# A nanobody against a Novosphingobium TonB domain

The target is a TonB C-terminal domain-containing protein from Novosphingobium: MVCRPAGLGLTGTVRLAFRLDETGAPTHAQVVGPSGMAMLDRAALQALRRAAPFPAPPEDMRPGIEDFEVEIRFG

The starting binder was a 115-residue nanobody: QVQLVESGGALVQPGGSLRLSCAASGFTVSGKWMRWYRQAPGKEREWVAGMIGPLGGTSYEDSVKGRFTISRDDARNTVYLQMNSLKPEDTAVYYCNVYDGDDYWGQGTQVTVSS

This is the structural model for those sequences.
Amino acid sequence: MVCRPAGLGLTGTVRLAFRLDETGAPTHAQVVGPSGMAMLDRAALQALRRAAPFPAPPEDMRPGIEDFEVEIRFG
Amino acid sequence: QVQLVESGGALVQPGGSLRLSCAASGFTVSGKWMRWYRQAPGKEREWVAGMIGPLGGTSYEDSVKGRFTISRDDARNTVYLQMNSLKPEDTAVYYCNVYDGDDYWGQGTQVTVSS
């Protein structure tokens, strides 16, 4: 998913890691591949929260334990 | 009617690559938990990789991380599993799965890694 920050001319890629609880809400969200710009890194975490709720994970995906990754591109 | 049809299984040499496809109908793949499982002879079915949500969040079983990549083509309503650096222990029937409160399975496609 490509996101546009409020600031003009800002581009970058942020990799996030997170888990999902039993309701599909993101937990333990963290930047694992920073863009080099704190504003874009924070915007990526906000984009993950705005994508919630995810569909509730099936039991064998071990809610609260299994790690997921996503790449957010700006610009 | 929910349907999943796997294809692309083959006999390959160790170190080789293979791409599996899962063509879906009766639902939109981008809105559901899409997963790959595999089952080797005499073993229980095990989860391999999963993809969820419009952002395309991905997760992998430890033994396949860095070698396998799950991906999705929304226009074709198809999920893929790119398998690189294949090992004999990857030999199994690979199943596509969708979860939406219940599990739906494809028929499976055989992958055999042998020298």
């Amino acid at each position: 998913m490509v996101c546009r920050p409020a600031g003009l001319g800002l581009t970058g890629t942020v990799r996030l890691a997170f888990r999902l609880d039993e309701t599909g809400a993101p937990t333990h969200a963290q930047v694992v591949g920073p863009s080099g710009m704190a504003m874009l890194d924070r915007a990526a975490l906000q984009a993950l929260r705005r994508a919630a709720p995810f569909p509730a994970p099936p039991e064998d995906m071990r809610p609260g334990i299994e790690d997921f990754e996503v790449e957010i591109r700006f610009g | 009617q929910v349907q999943l049809v796997e294809s692309g299984g083959a006999l390959v040499q160790p170190g080789g690559s293979l791409r599996l496809s899962c063509a879906a109908s009766g639902f939109t793949v981008s809105g559901k938990w899409m997963r790959w499982y595999r089952q080797a002879p005499g073993k229980e079915r095990e989860w391999v990789a999963g993809m969820i949500g419009p952002l395309g969040g991905t997760s992998y079983e430890d033994s396949v991380k860095g070698r396998f990549t799950i991906s999705r083509d929304d226009a074709r309503n198809t999920v893929y599993l790119q398998m690189n650096s294949l090992k004999p222990e990857d030999t199994a029937v690979y199943y596509c799965n969708v979860y939406d409160g219940d599990d739906y399975w494809g028929q499976g496609t055989q992958v055999t890694v042998s020298s």

The site included a proline-rich target loop from Phe54 to Met61, a stretch from Glu66 to Val70, and strand residues Met1, Phe18 and Leu20. The nanobody met it mainly with CDR1 and CDR2. Numbering runs sequentially along each chain and follows no antibody scheme.

All structures and effects here were computed, and none was confirmed by experiment. Each mutant was built on the best design so far and compared with it.

## Around the proline-rich loop and the Glu69 strand

The first mutant had phenylalanine in place of Trp33 and tyrosine in place of Ile52. Trp33 had lain against target Leu20, Pro55, Pro57, Pro58, Met61 and Phe68, hydrogen bonding to the Pro55 backbone, while Ile52 touched target Phe54, Pro55 and Phe68. Predicted binding fell sharply, and the complex could not be reliably modelled. Phenylalanine lacks tryptophan's ring NH and tyrosine may have crowded its neighbours, so either could be responsible.

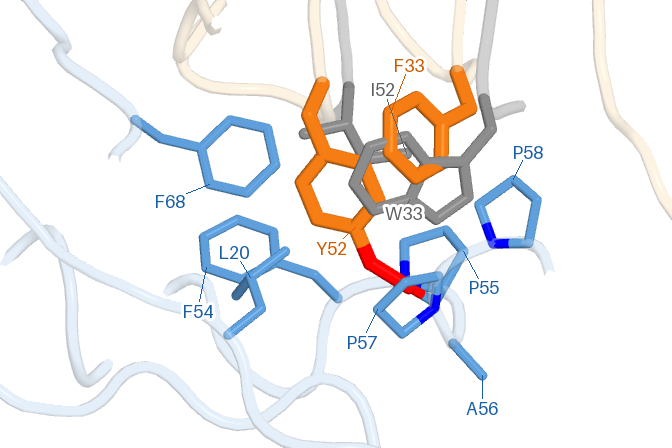
Phe33 and Tyr52 near target Phe54 to Pro58, with old side chains gray, new ones orange and target residues blue. The close-ups each come from a single predicted structure, whose polar contacts are dashed; only those that persist from model to model count as bonds in the text.

Next came threonine in place of Ser59 and serine in place of Tyr99. Ser59 had hydrogen bonded to target Glu66 and the Asp67 backbone and touched Phe68; Tyr99 had rested on target Pro58. The pair was expected to lower affinity. Thr59 lost target Glu66, and Ser99 still reached Pro58, though its smaller side chain probably covered less.

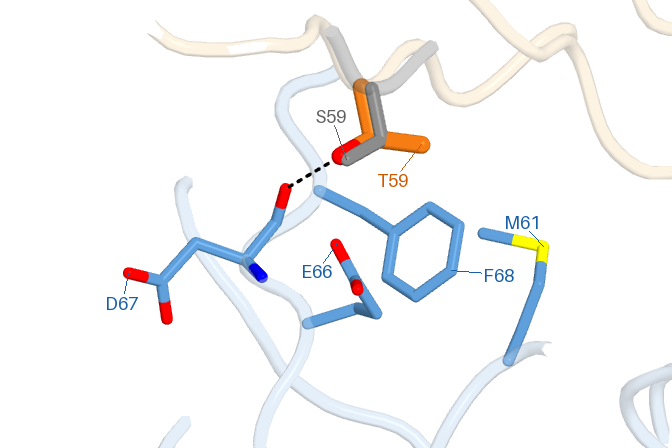
Threonine in place of Ser59, beside target Glu66, Asp67 and Phe68.

Phenylalanine in place of Thr58, whose backbone bonded to that of target Glu69, came with tryptophan in place of Tyr99, the neighbour of target Pro58. This mutant was predicted to preserve affinity and was set aside. Phe58 kept the backbone bond and leaned on target Glu69 and Val70, while Trp99 added a hydrogen bond to the target's Ala56 backbone. Extra contacts brought no evident gain.

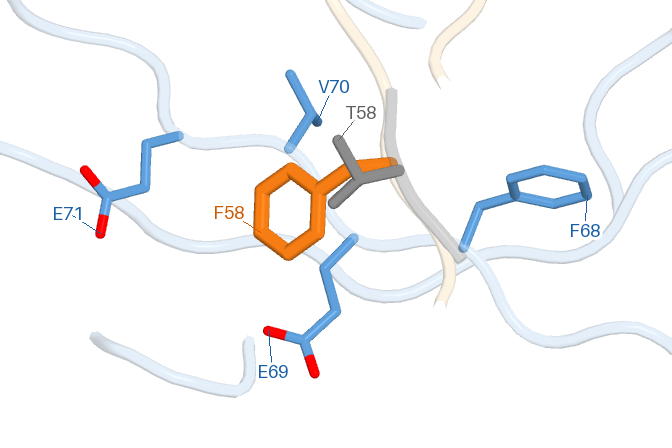
Phenylalanine in place of Thr58, along target Phe68 to Glu71.

## CDR2 and its surroundings

Another mutant put leucine in place of Val29, which had no lasting target contact, and isoleucine in place of Gly57, which only grazed target Phe68, Glu69 and Val70. The predicted consequence was stronger binding, and both replacements were carried forward. Leu29 stayed off the interface, but Ile57 nestled among target Phe18, Phe54, Phe68 and Val70. Filling that hydrophobic pocket is the likelier explanation, although some neighbouring contacts were lost.

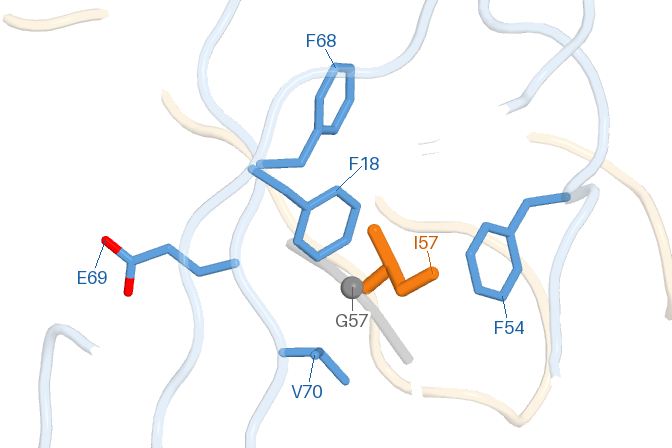
Isoleucine in place of Gly57, among target Phe18, Phe54, Phe68 and Val70.

Asparagine in place of Gly50 was paired with alanine in place of Gly56. The glycines had brushed target Met61 and target Glu69 and Val70, respectively. Of the two designs, the best so far was the better predicted binder. Neither new side chain gained a firm contact, while binder Trp47 lost target Met61 and binder Ser59 lost its bond to Asp67. Added bulk may have disturbed the loop.

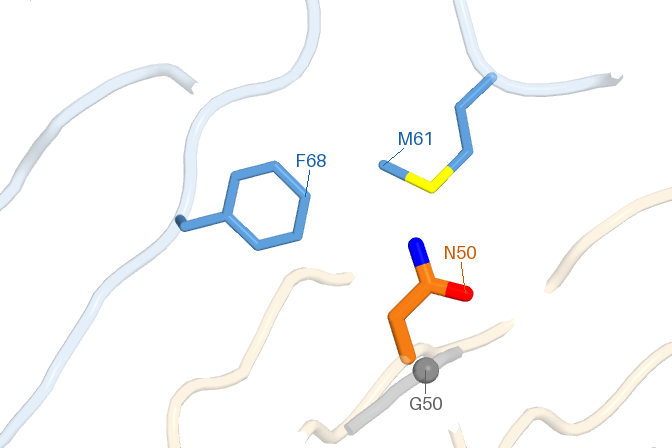
Asparagine in place of Gly50, near target Met61 and Phe68.

Alanine in place of the lightly touching Gly56 returned, now with lysine in place of Arg35, which had formed a salt bridge with target Asp60 and lain against Pro58 and Met61. Modelled binding worsened. Lys35 kept those interactions, so the contacts do not explain the drop.

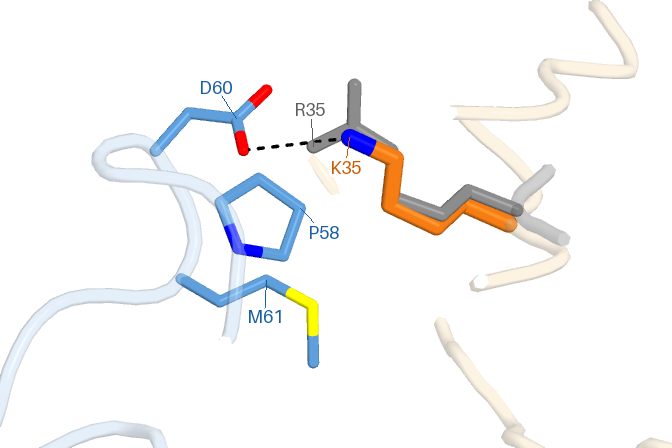
Lysine in place of Arg35, beside target Pro58, Asp60 and Met61.

Then came glycine in place of Leu55 and serine in place of Gly56. Leu55 had touched target Phe54 and shared a backbone hydrogen bond with target Met1; Gly56 had skimmed the target's strand. Predicted binding went down. Gly55 held no lasting contact and Ser56 only grazed the surface, suggesting that the loop tip had lost a hydrophobic anchor.

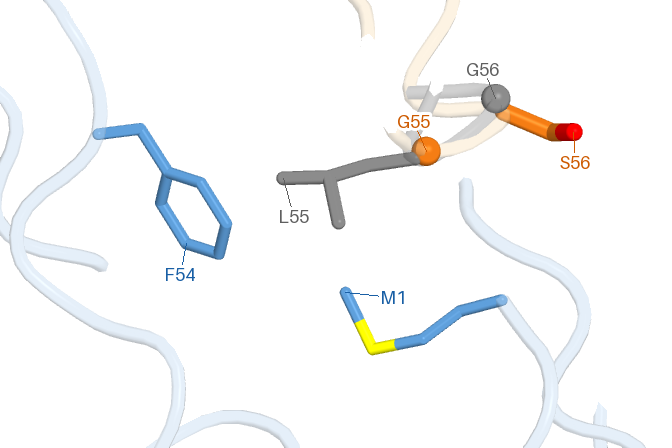
Gly55 and Ser56 near target Met1 and Phe54.

## CDR1 against the target's prolines

Methionine in place of Trp33 and isoleucine in place of Arg35 changed the residues that covered the target's proline-rich loop and paired with its Asp60. They were expected to lower affinity greatly, and no dependable complex emerged. These side chains offer neither a broad ring nor a positive charge, and either loss may have mattered.

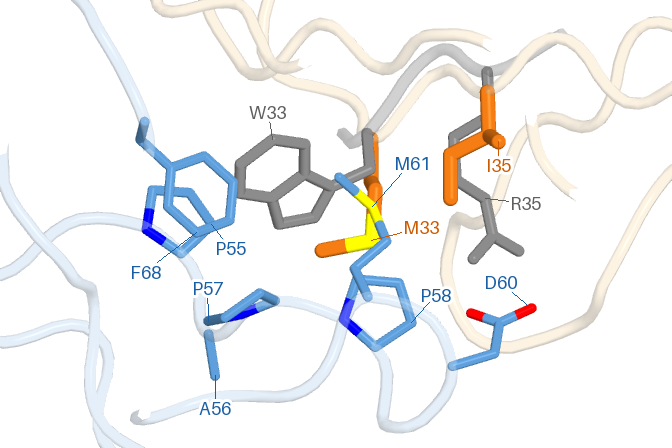
Met33 and Ile35, laid onto the earlier design's pose, near target Pro55 to Pro58, Asp60 and Met61.

Arginine in place of Gly31, which had brushed target Pro55, accompanied glycine in place of Trp33, the ring spanning that loop. The mutant was predicted to be strongly affinity-lowering, again with no trustworthy placement on the target. Removing the ring was the likely cause, though Arg31 was never tested separately.

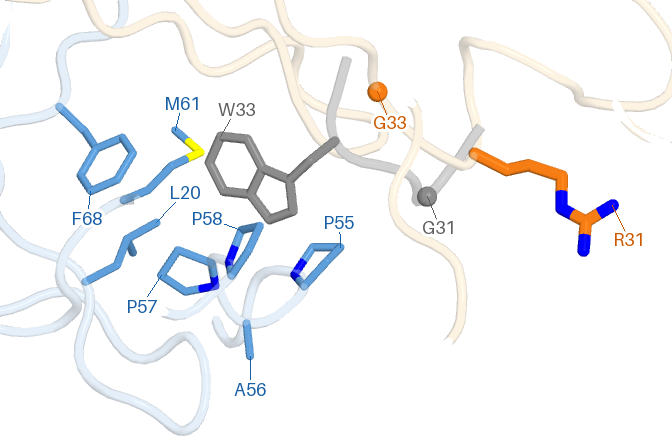
Gly33 and Arg31, laid onto the earlier design's pose, near target Leu20, Pro55 to Pro58 and Phe68.

## The CDR2 tip and its flanks

Phenylalanine in place of Leu55, which met target Met1 and Phe54, came with arginine in place of Tyr99, which met target Pro58. The computed consequence was strengthened binding, and this became the best design so far. Both positions kept their partners, and binder Trp33 regained its packing against target Pro55. Aromatic contact with target Phe54, or a positive charge near Asp60, might have helped, but the contacts do not settle it.

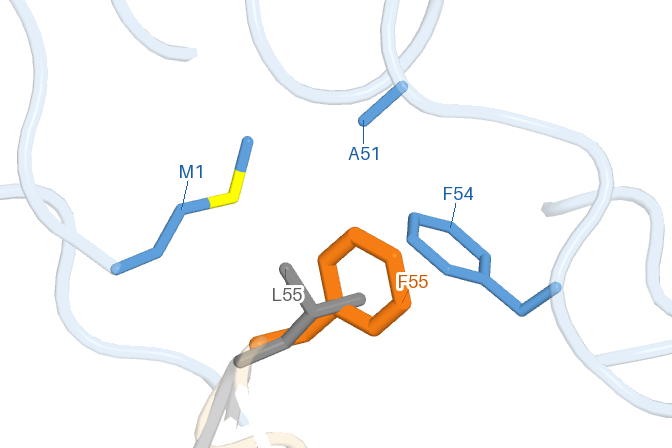
Phenylalanine in place of Leu55, near target Met1, Ala51 and Phe54.

Threonine in place of Gly56, at the edge of the target's strand, was combined with valine in place of the pocket-filling Ile57. The best design so far remained the better predicted binder. Val57 reached the same target residues, Thr56 touched only lightly, and binder Phe55 lost its backbone bond to target Met1. A less filled pocket or a shifted loop could account for that.

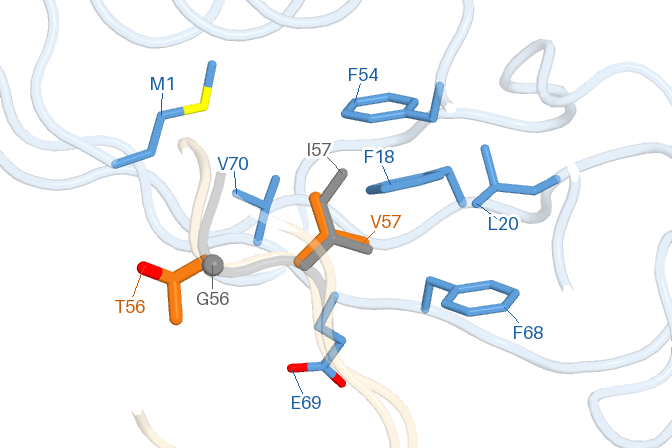
Val57 and Thr56 near target Met1, Phe18, Phe54, Phe68 and Val70.

Leucine in place of Phe55 and alanine in place of Ile57 altered the contact with target Met1 and Phe54 and the pocket beside it. Here, modelled binding worsened. Leu55 moved to target Leu48, Ala51 and Ile72, and Ala57 lost target Phe54 and Phe68, probably being too short to span the pocket.

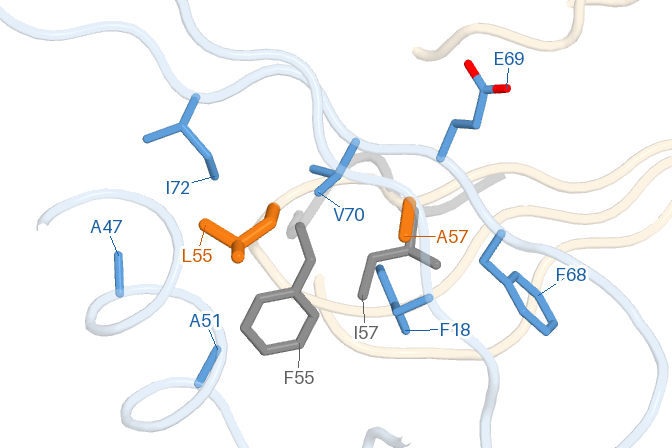
Ala57 and Leu55 near target Phe18, Ala51, Phe68, Val70 and Ile72.

The same two positions then took alanine in place of Phe55 and leucine in place of Ile57. Predicted binding dropped steeply. Ala55 still touched target Phe54 but lost the Met1 bond, and Leu57 missed target Phe68. Leucine matches isoleucine in size, so its branching may have fitted poorly, though the shrunken residue 55 could equally be responsible.

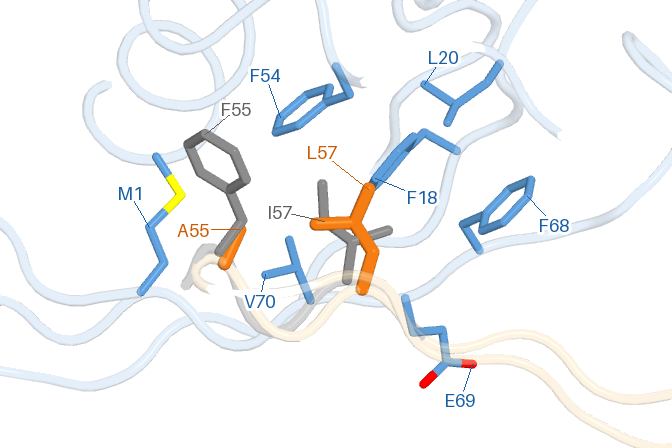
Leu57 and Ala55 near target Met1, Phe18, Phe54, Phe68 and Val70.

Valine in place of Phe55, the partner of target Met1 and Phe54, came with phenylalanine in place of Ser59, which bonded to target Glu66 and Asp67. The pair was expected to cut affinity severely. Val55 kept target Met1 but lost Phe54, and Phe59 lay against target Met61 and Phe68 without either hydrogen bond. A purely nonpolar ring may be ill suited to this acidic edge.

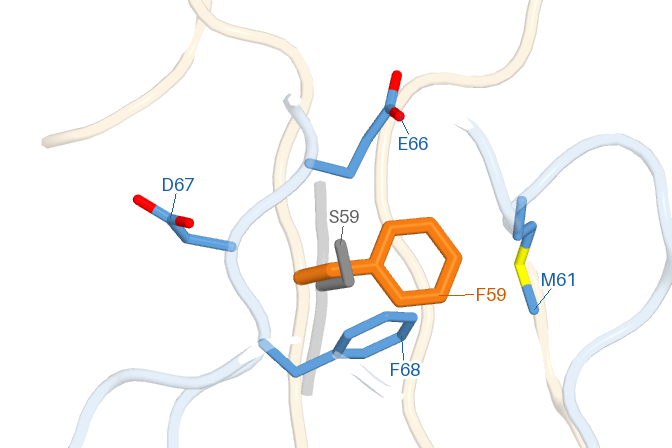
Phenylalanine in place of Ser59, near target Met61 and Glu66 to Phe68.

Leucine in place of Ile52, by then touching only target Pro55, was joined by arginine in place of the hydrogen-bonding Ser59. The prediction was affinity-preserving, and the mutant was not kept. Leu52 added target Phe54, while Arg59 bonded to the target backbone at Met61, Pro63 and Glu66. Position 59 thus seemed to accept a large side chain that could still donate hydrogen bonds.

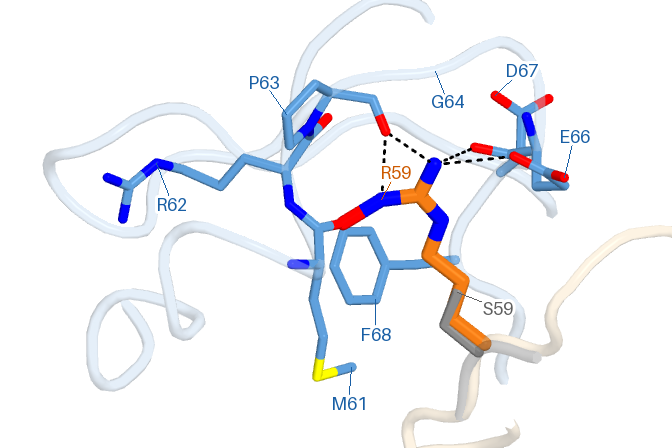
Arginine in place of Ser59, along target Met61 to Gly64 and Glu66 to Phe68.

Leucine in place of Ile52, beside target Pro55, appeared again with isoleucine in place of Phe55, beside target Met1 and Phe54. The predicted consequence was stronger binding, and both were carried forward. Leu52 again reached target Phe54, and Ile55 kept its contacts while adding packing against Met1. Snugger hydrophobic coverage probably outweighed binder Ser59's lost bond to target Glu66 and Trp33's lost packing against Pro55.

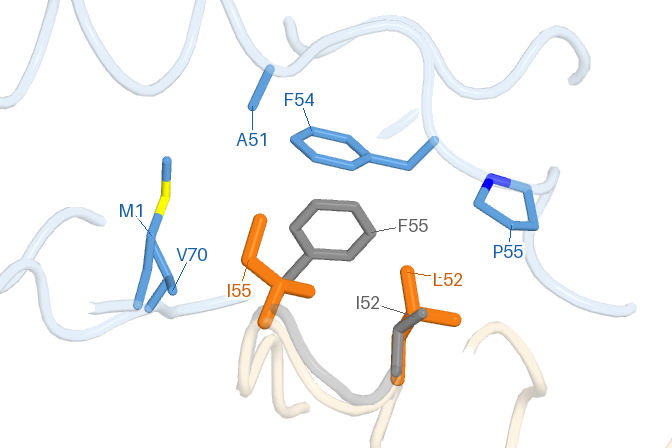
Ile55 and Leu52 near target Met1, Ala51, Phe54 and Pro55.

## Facing target Asp60

Proline in place of Arg35, the salt-bridge partner of target Asp60, came with alanine in place of Gly56, which skimmed target Glu69 and Val70. The best design so far was by far the better predicted binder. Ala56 gained nothing and Pro35 touched only target Met61. Binder Arg99 took over the salt bridge, apparently without compensating; proline may also have distorted the nanobody's strand.

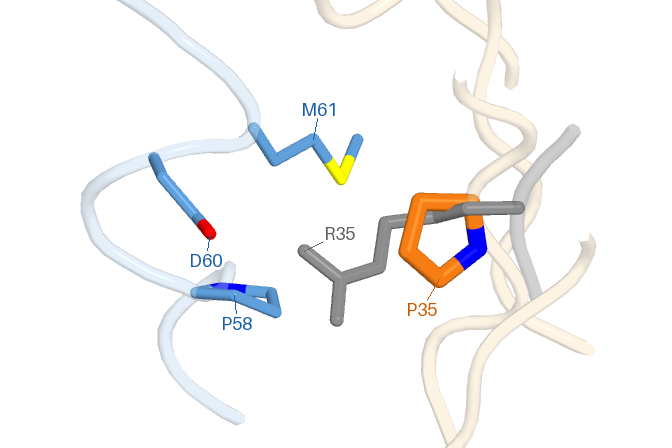
Proline in place of Arg35, beside target Pro58, Asp60 and Met61.

Lysine in place of Arg35, facing target Pro58, Asp60 and Met61, was paired with methionine in place of Leu52, facing target Phe54 and Pro55. Modelled binding worsened, although the contacts were unchanged and offer no explanation. Both lysine mutants fell short, hinting that arginine's flat, forked tip suits this spot.

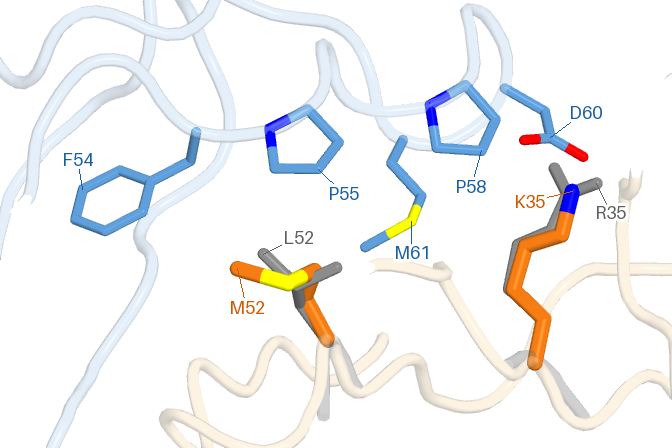
Lys35 and Met52 near target Phe54, Pro55, Pro58, Asp60 and Met61.

## What this target wants

The best design overall carried Leu29, Leu52, Ile55, Ile57 and Arg99. It had a confidently modelled interface and was predicted to bind far better than the start.

Its sequence: QVQLVESGGALVQPGGSLRLSCAASGFTLSGKWMRWYRQAPGKEREWVAGMLGPIGITSYEDSVKGRFTISRDDARNTVYLQMNSLKPEDTAVYYCNVRDGDDYWGQGTQVTVSS

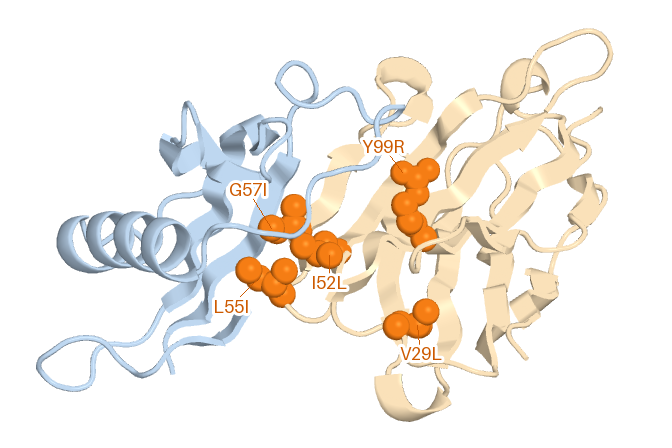
The final complex, with the target pale blue, the binder pale orange and side chains that differ from the start as orange spheres.

Because replacements came in pairs, single-position preferences remain inferences. The predictions favor tryptophan at binder position 33, spread over the target's prolines and bonded to their loop's backbone, and arginine at 35, joining binder Tyr37 in holding target Asp60.

In CDR2 they favor isoleucine at 57 for the pocket of target Phe18, Phe54, Phe68 and Val70, with leucine at 52 and isoleucine at 55 covering target Phe54. Binder positions 55 and 58 also supplied backbone bonds to target Met1 and Glu69. Position 59 appeared to suit serine or arginine, and 99 accepted large side chains.

The predictions argue against replacing Trp33 or Arg35, shrinking residue 55 or 57, and putting a nonpolar ring at 59. They also favor leaving binder Gly56 alone, since every mutant that gave it a side chain fared worse.